The target is an N-acetyltransferase from Paenibacillus, possibly a single domain of it.

Target sequence: MGEIFRLAGENDTGQLLTLIEGAYQSIRDLNIDFRATRADYDFVRTNSVENACYVLERDRRISATLSVKYMEEVSVYPFLFMLAVHPAEQSRGVGSRLLRYVEEKIVRDTLLSPASTLATSRKHPWLLPFYERKGYQPFYERDLGTDDKLVFMIKNLRSESGTNGEDSAHSSGEAGAEPYSFPGDLKKI

Starting minibinder sequence: MTLIEALEFIFRSGAPATALLKVLLKYGDDPEFREAYVEAVRRMEERGERSPVFLIAKALLESESILERARRIYERYEETGEFDWREILSQ

All structures and effects on binding described here are computed, not measured.

What does A15→K/Y27→L do to the starting design?

Predicted affinity falls sharply, and the starting design remains the baseline. In the binder, loop residue A15 rests against target Y70, while Y27 in helix 2 lies against target L112. The variant has no reliable bound position. A long, charged lysine may fit poorly beside Y70, or leucine may be a poor substitute for the tyrosine ring, but the two effects cannot be separated.

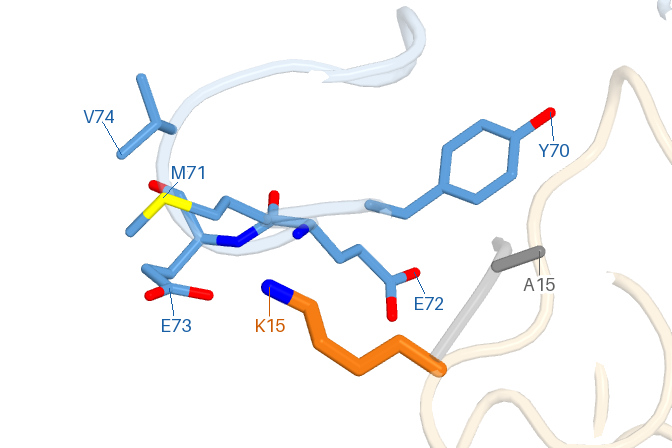
A15→K overlaid on the earlier pose near target Y70 and E72, with the old side chain gray, the new one orange and target residues blue. Throughout, dashed lines are the polar contacts of just the one model drawn; the text goes by what most predictions agree on, which may be fewer bonds.

How does T18→V/K22→R, in the binder's helix 2, fare?

The pair is expected to enhance affinity greatly and becomes the baseline. Binder T18 has no consistent partner, whereas valine grazes target V76. At position 22, lysine only brushes target L112 and P114, but arginine settles against both. Valine plausibly suits its nonpolar neighbor, and arginine's flat guanidinium group offers more packing surface, although neither mutation can be credited alone.

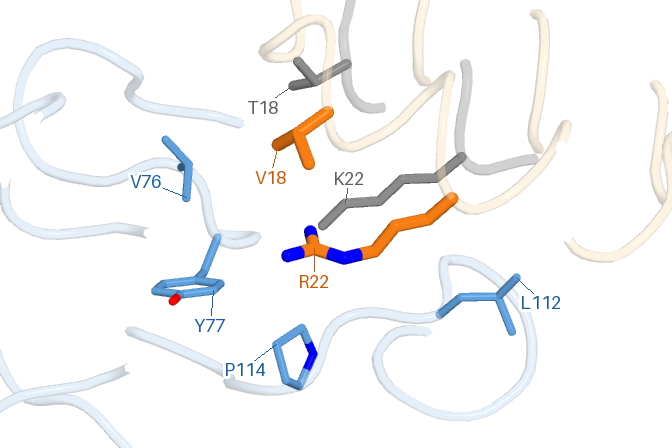
T18→V and K22→R with target V76, Y77, L112 and P114.

What if that arginine becomes aromatic, through R22→F?

This is predicted to be severely damaging, so R22 stays. Its contacts with target L112 and P114 give way to a complex that cannot be modelled with confidence. Those nonpolar partners might seem to invite phenylalanine, but a rigid ring may be unable to follow the path of arginine's flexible chain.

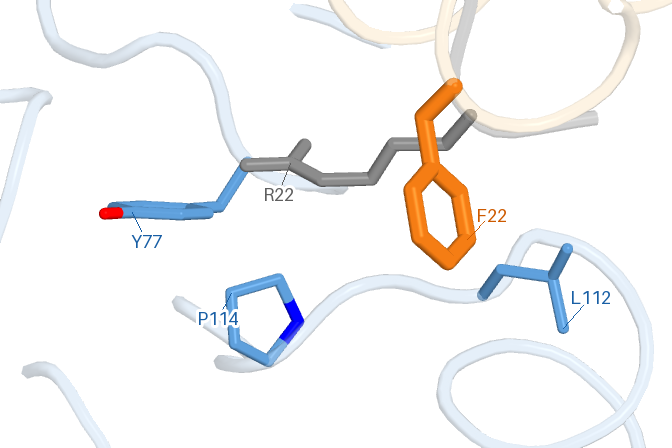
R22→F overlaid on the earlier pose beside target Y77, L112 and P114.

And what happens with R22→V?

Predicted affinity drops steeply, and the baseline is unchanged. No dependable binding arrangement emerges, and the short, branched valine probably cannot span target L112 and P114 as arginine does. Together with the phenylalanine result, this suggests that length, flexibility or charge matters more here than hydrophobicity alone.

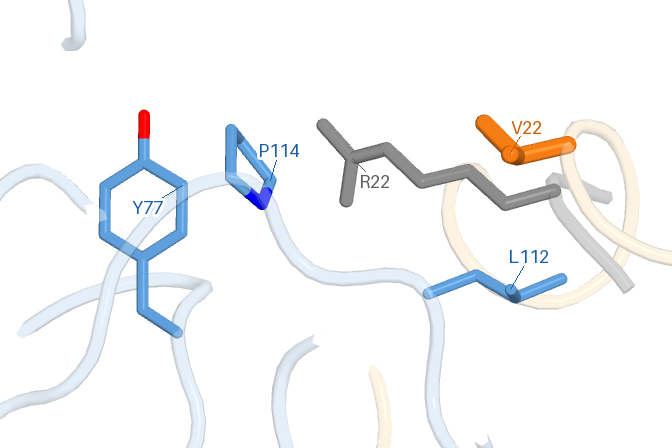
R22→V with target Y77, L112 and P114.

What follows from R34→V in the binder's helix 3?

Predicted affinity rises, and the mutation is carried forward. Neither arginine nor valine makes steady contact with the target from this position. Elsewhere, binder V18 now sits firmly against target V76. An indirect adjustment of the helices is possible, but local contacts do not explain the gain.

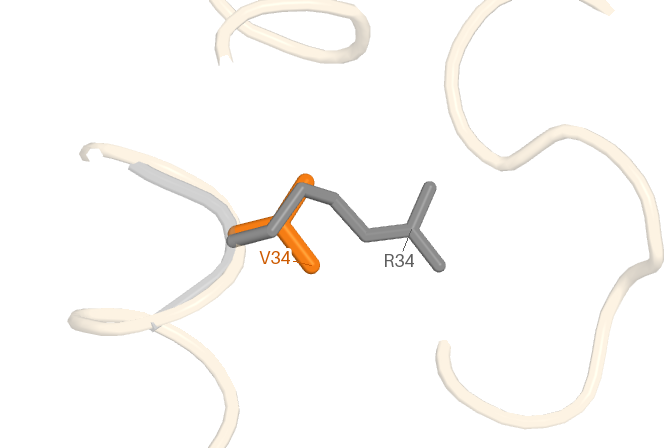
R34→V, with no target residue near enough to be drawn.

How does the design respond to F9→L in helix 1?

The mutation is expected to reduce affinity and is not kept. Binder F9 nestles among target N51, A52, V68, K69, Y70 and L111, of which leucine retains only N51 and A52. Binder M1 gains contact with target L111, and binder I10 and S13 with target Y70, while a hydrogen bond from binder Y77 to target D185 disappears. The new contacts apparently cannot make up for a broad ring filling this site.

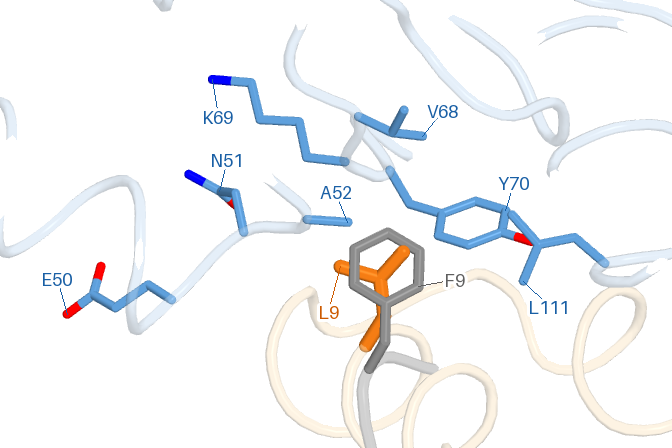
F9→L among target N51, A52, V68, K69, Y70 and L111.

What is the effect of A19→W in helix 2?

A large fall in predicted affinity leaves alanine in the baseline. The methyl group of binder A19 lies against target Y70, and with tryptophan the binder finds no convincing placement. The likely reason is crowding, since a space that fits alanine closely may have no room for a double ring.

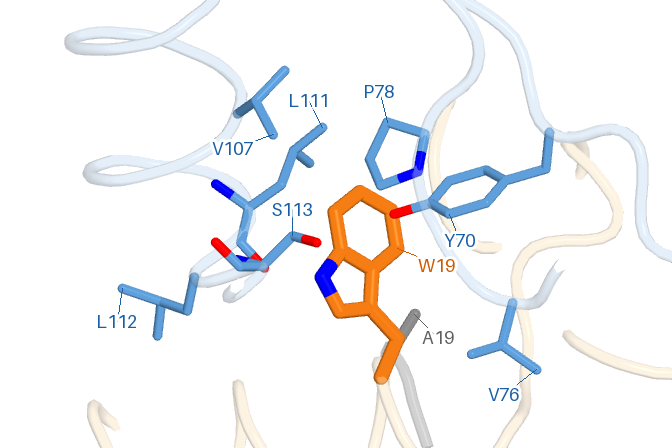
A19→W overlaid on the earlier pose near target Y70, V76, L111 and L112.

What comes of changing two binder loop residues with M1→E/E82→R?

The variant is predicted to be highly damaging and is set aside. Binder M1 touches target I106 and T110, whereas E82 has no regular target contact. With both replaced, the bound position becomes uncertain. Putting a carboxylate on a largely nonpolar patch is a plausible cost, though an indirect effect of R82 cannot be excluded.

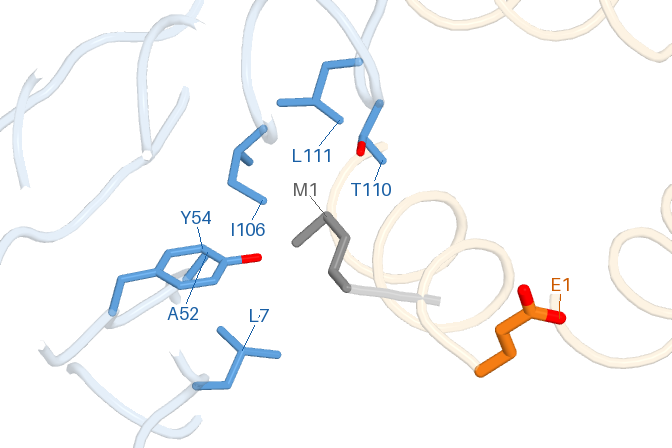
M1→E overlaid on the earlier pose near target Y54, I106 and T110.

How does F9→R/P16→S compare with the baseline?

Predicted affinity is far lower, and neither mutation is retained. Binder F9 occupies the site lined by target A52, V68, Y70 and L111, and loop residue P16 meets target Y70, E72 and V76. The variant yields no trustworthy complex. Arginine brings charge into a mostly nonpolar site, while serine gives up proline's rigidity and packing surface, so either could contribute.

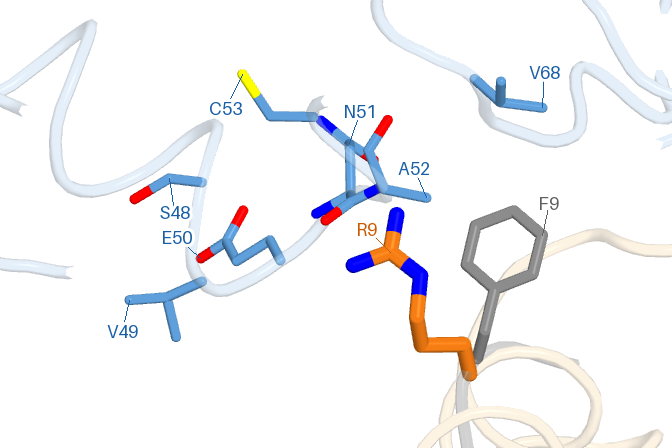
F9→R overlaid on the earlier pose near target E50, N51, A52 and V68.

What about introducing two tyrosines, M1→Y/I10→Y?

Together they are expected to reduce affinity greatly, so the baseline stands. At the binder's N terminus, M1 contacts target I106 and T110, and I10 in helix 1 contacts target L111. The variant cannot be placed reliably. Bulky rings with polar tips may fit these positions less well than the original nonpolar chains, but neither change is tested alone.

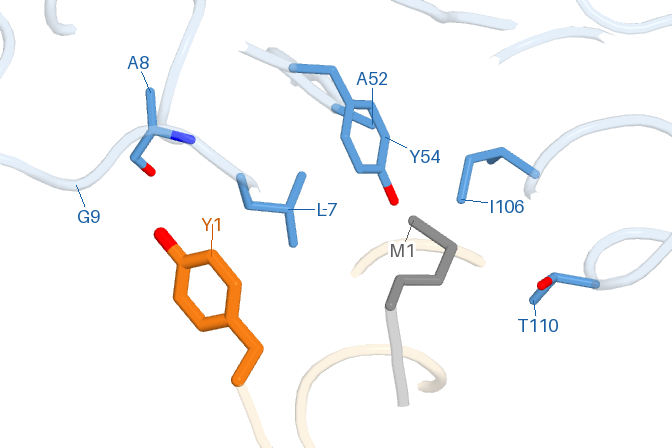
M1→Y overlaid on the earlier pose beside target L7, Y54, I106 and T110.

Where does F9→E/G14→R lead?

Predicted affinity falls heavily, and both mutations are dropped. In the baseline, binder F9 reaches across from target N51 to L111, while loop residue G14 just skims target E72. No clear binding mode survives the change. Burying glutamate is probably costly, and replacing glycine may strain the loop, whatever attraction arginine might have for E72. Their separate shares are unknown.

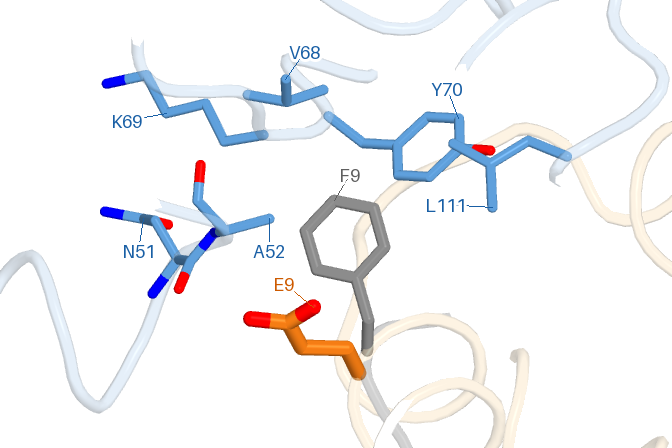
F9→E overlaid on the earlier pose among target N51, A52, V68, Y70 and L111.

What does L3→P do at the start of helix 1?

It is predicted to be advantageous and joins the baseline. Position 3 has no lasting target contact before or after. However, binder V23 now meets target L111, and binder Y27 forms a hydrogen bond to the backbone of target T110, while the bond from binder Y77 to target D185 is lost. Proline often fits the first turn of a helix and may subtly adjust how the binder sits.

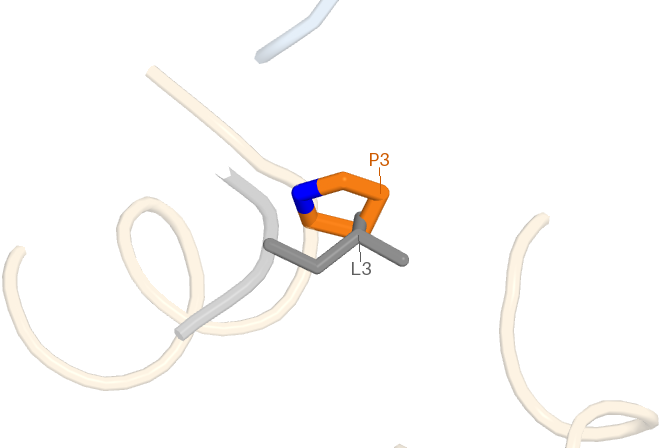
L3→P, with no target residue within drawing range.

How does Y27→K in helix 2 turn out?

Predicted affinity declines, so tyrosine is kept. Binder Y27 lays its ring against target L112 and hydrogen-bonds to the T110 backbone, whereas lysine holds no steady contact. Binder R22 also loses target L112, V23 loses target L111, and the M1 backbone loses its hydrogen bond to target Y54. The tyrosine thus seems to help seat a wider stretch of the interface.

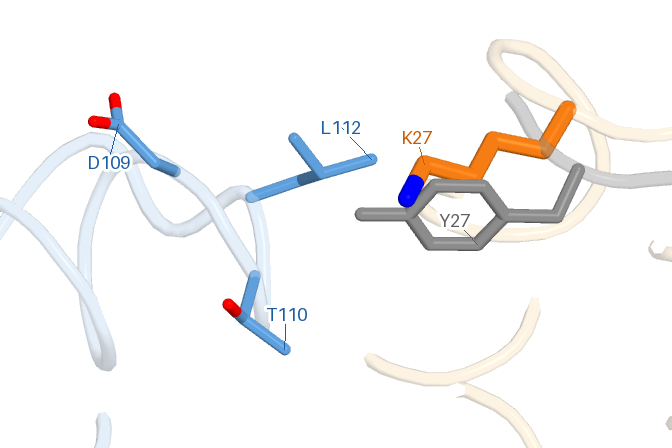
Y27→K beside target D109, T110 and L112.

What results from combining P16→S/R22→K?

The combination is predicted to be very damaging and is not adopted. Binder P16 normally contacts target Y70, E72 and V76, and R22 contacts target L112 and P114, but this variant has no well-defined placement. Lysine at 22 is compatible with a modelled complex in the starting design, which casts some suspicion on serine without isolating its effect.

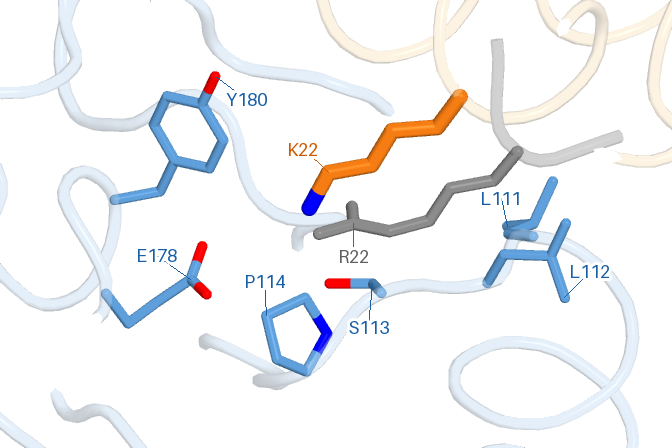
R22→K near target L111, L112, S113 and P114.

What happens when the binder loop carries P16→H alone?

The mutation is expected to reduce affinity, and proline stays. Histidine keeps the contacts with target E72 and V76 but loses Y70. Binder S13 moves into contact with Y70 and hydrogen-bonds to its backbone, while binder M1 no longer lies against target Y54. The added hydrogen bond seems insufficient to replace proline's compact fit and its restraint on the loop.

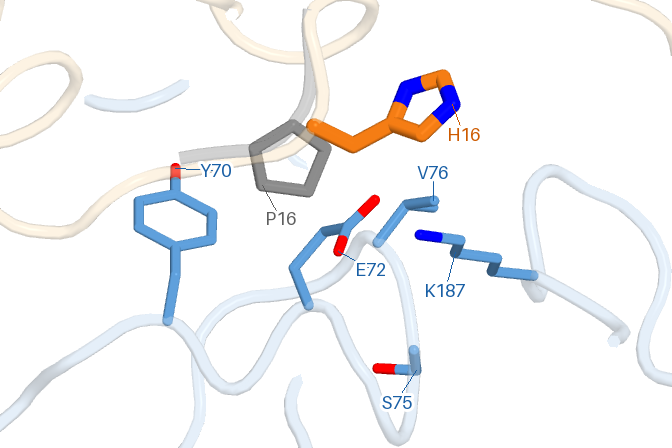
P16→H with target Y70, E72, S75 and V76.

And how does P16→R fare at the same position?

Predicted affinity falls markedly further than with the baseline's proline, a large loss that leaves P16 in place. Arginine touches target E72 and V76 and hydrogen-bonds to the E72 backbone, but loses Y70. The binder shifts: M1 gives up both its packing and its backbone hydrogen bond with target Y54, and R12 its hydrogen bond to the backbone of target E50. Accommodating the long side chain appears to cost contacts well beyond the loop.

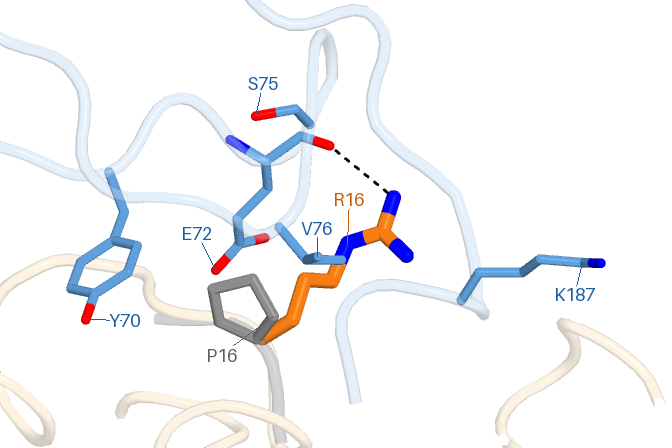
P16→R with target Y70, E72, S75 and V76.

Which design comes out best overall?

It carries L3→P/T18→V/K22→R/R34→V, has a confidently modelled interface, and has much higher predicted affinity than the starting design.

Its sequence: MTPIEALEFIFRSGAPAVALLRVLLKYGDDPEFVEAYVEAVRRMEERGERSPVFLIAKALLESESILERARRIYERYEETGEFDWREILSQ

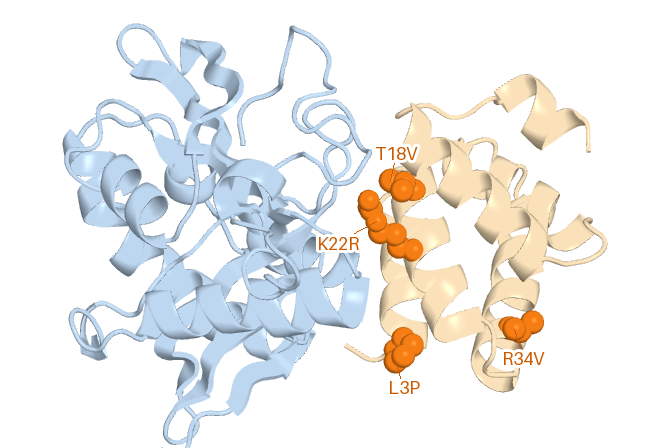
The whole final complex, with the target pale blue, the binder pale orange and side chains that differ from the start shown as orange spheres.

What does this target want from a binder?

The predictions favor close, largely nonpolar packing around target Y70, V76, L111 and L112. On the binder, that means phenylalanine at 9 to fill the site between target A52, V68, Y70 and L111, with compact proline at 16 and small alanine at 19 against Y70. Along helix 2, they favor valine at 18 paired with arginine at 22, which reach target V76 and the L112 and P114 patch respectively, and tyrosine at 27 for both packing and a hydrogen bond to the target backbone.

The best design also keeps nonpolar M1 and I10, along with R12, which hydrogen-bonds to the backbone of target V49 and E50, although none is tested singly. Away from the interface, binder P3 and V34 appear to help indirectly.

The predictions argue against shrinking F9, putting great bulk at 19, placing phenylalanine or valine at 22, or exchanging Y27 for lysine. Charge at 1, 9, 14 or 15 also looks unfavorable, though that evidence comes only from paired mutations. They likewise disfavor trading P16 for a larger polar residue, even when the exchange adds a hydrogen bond.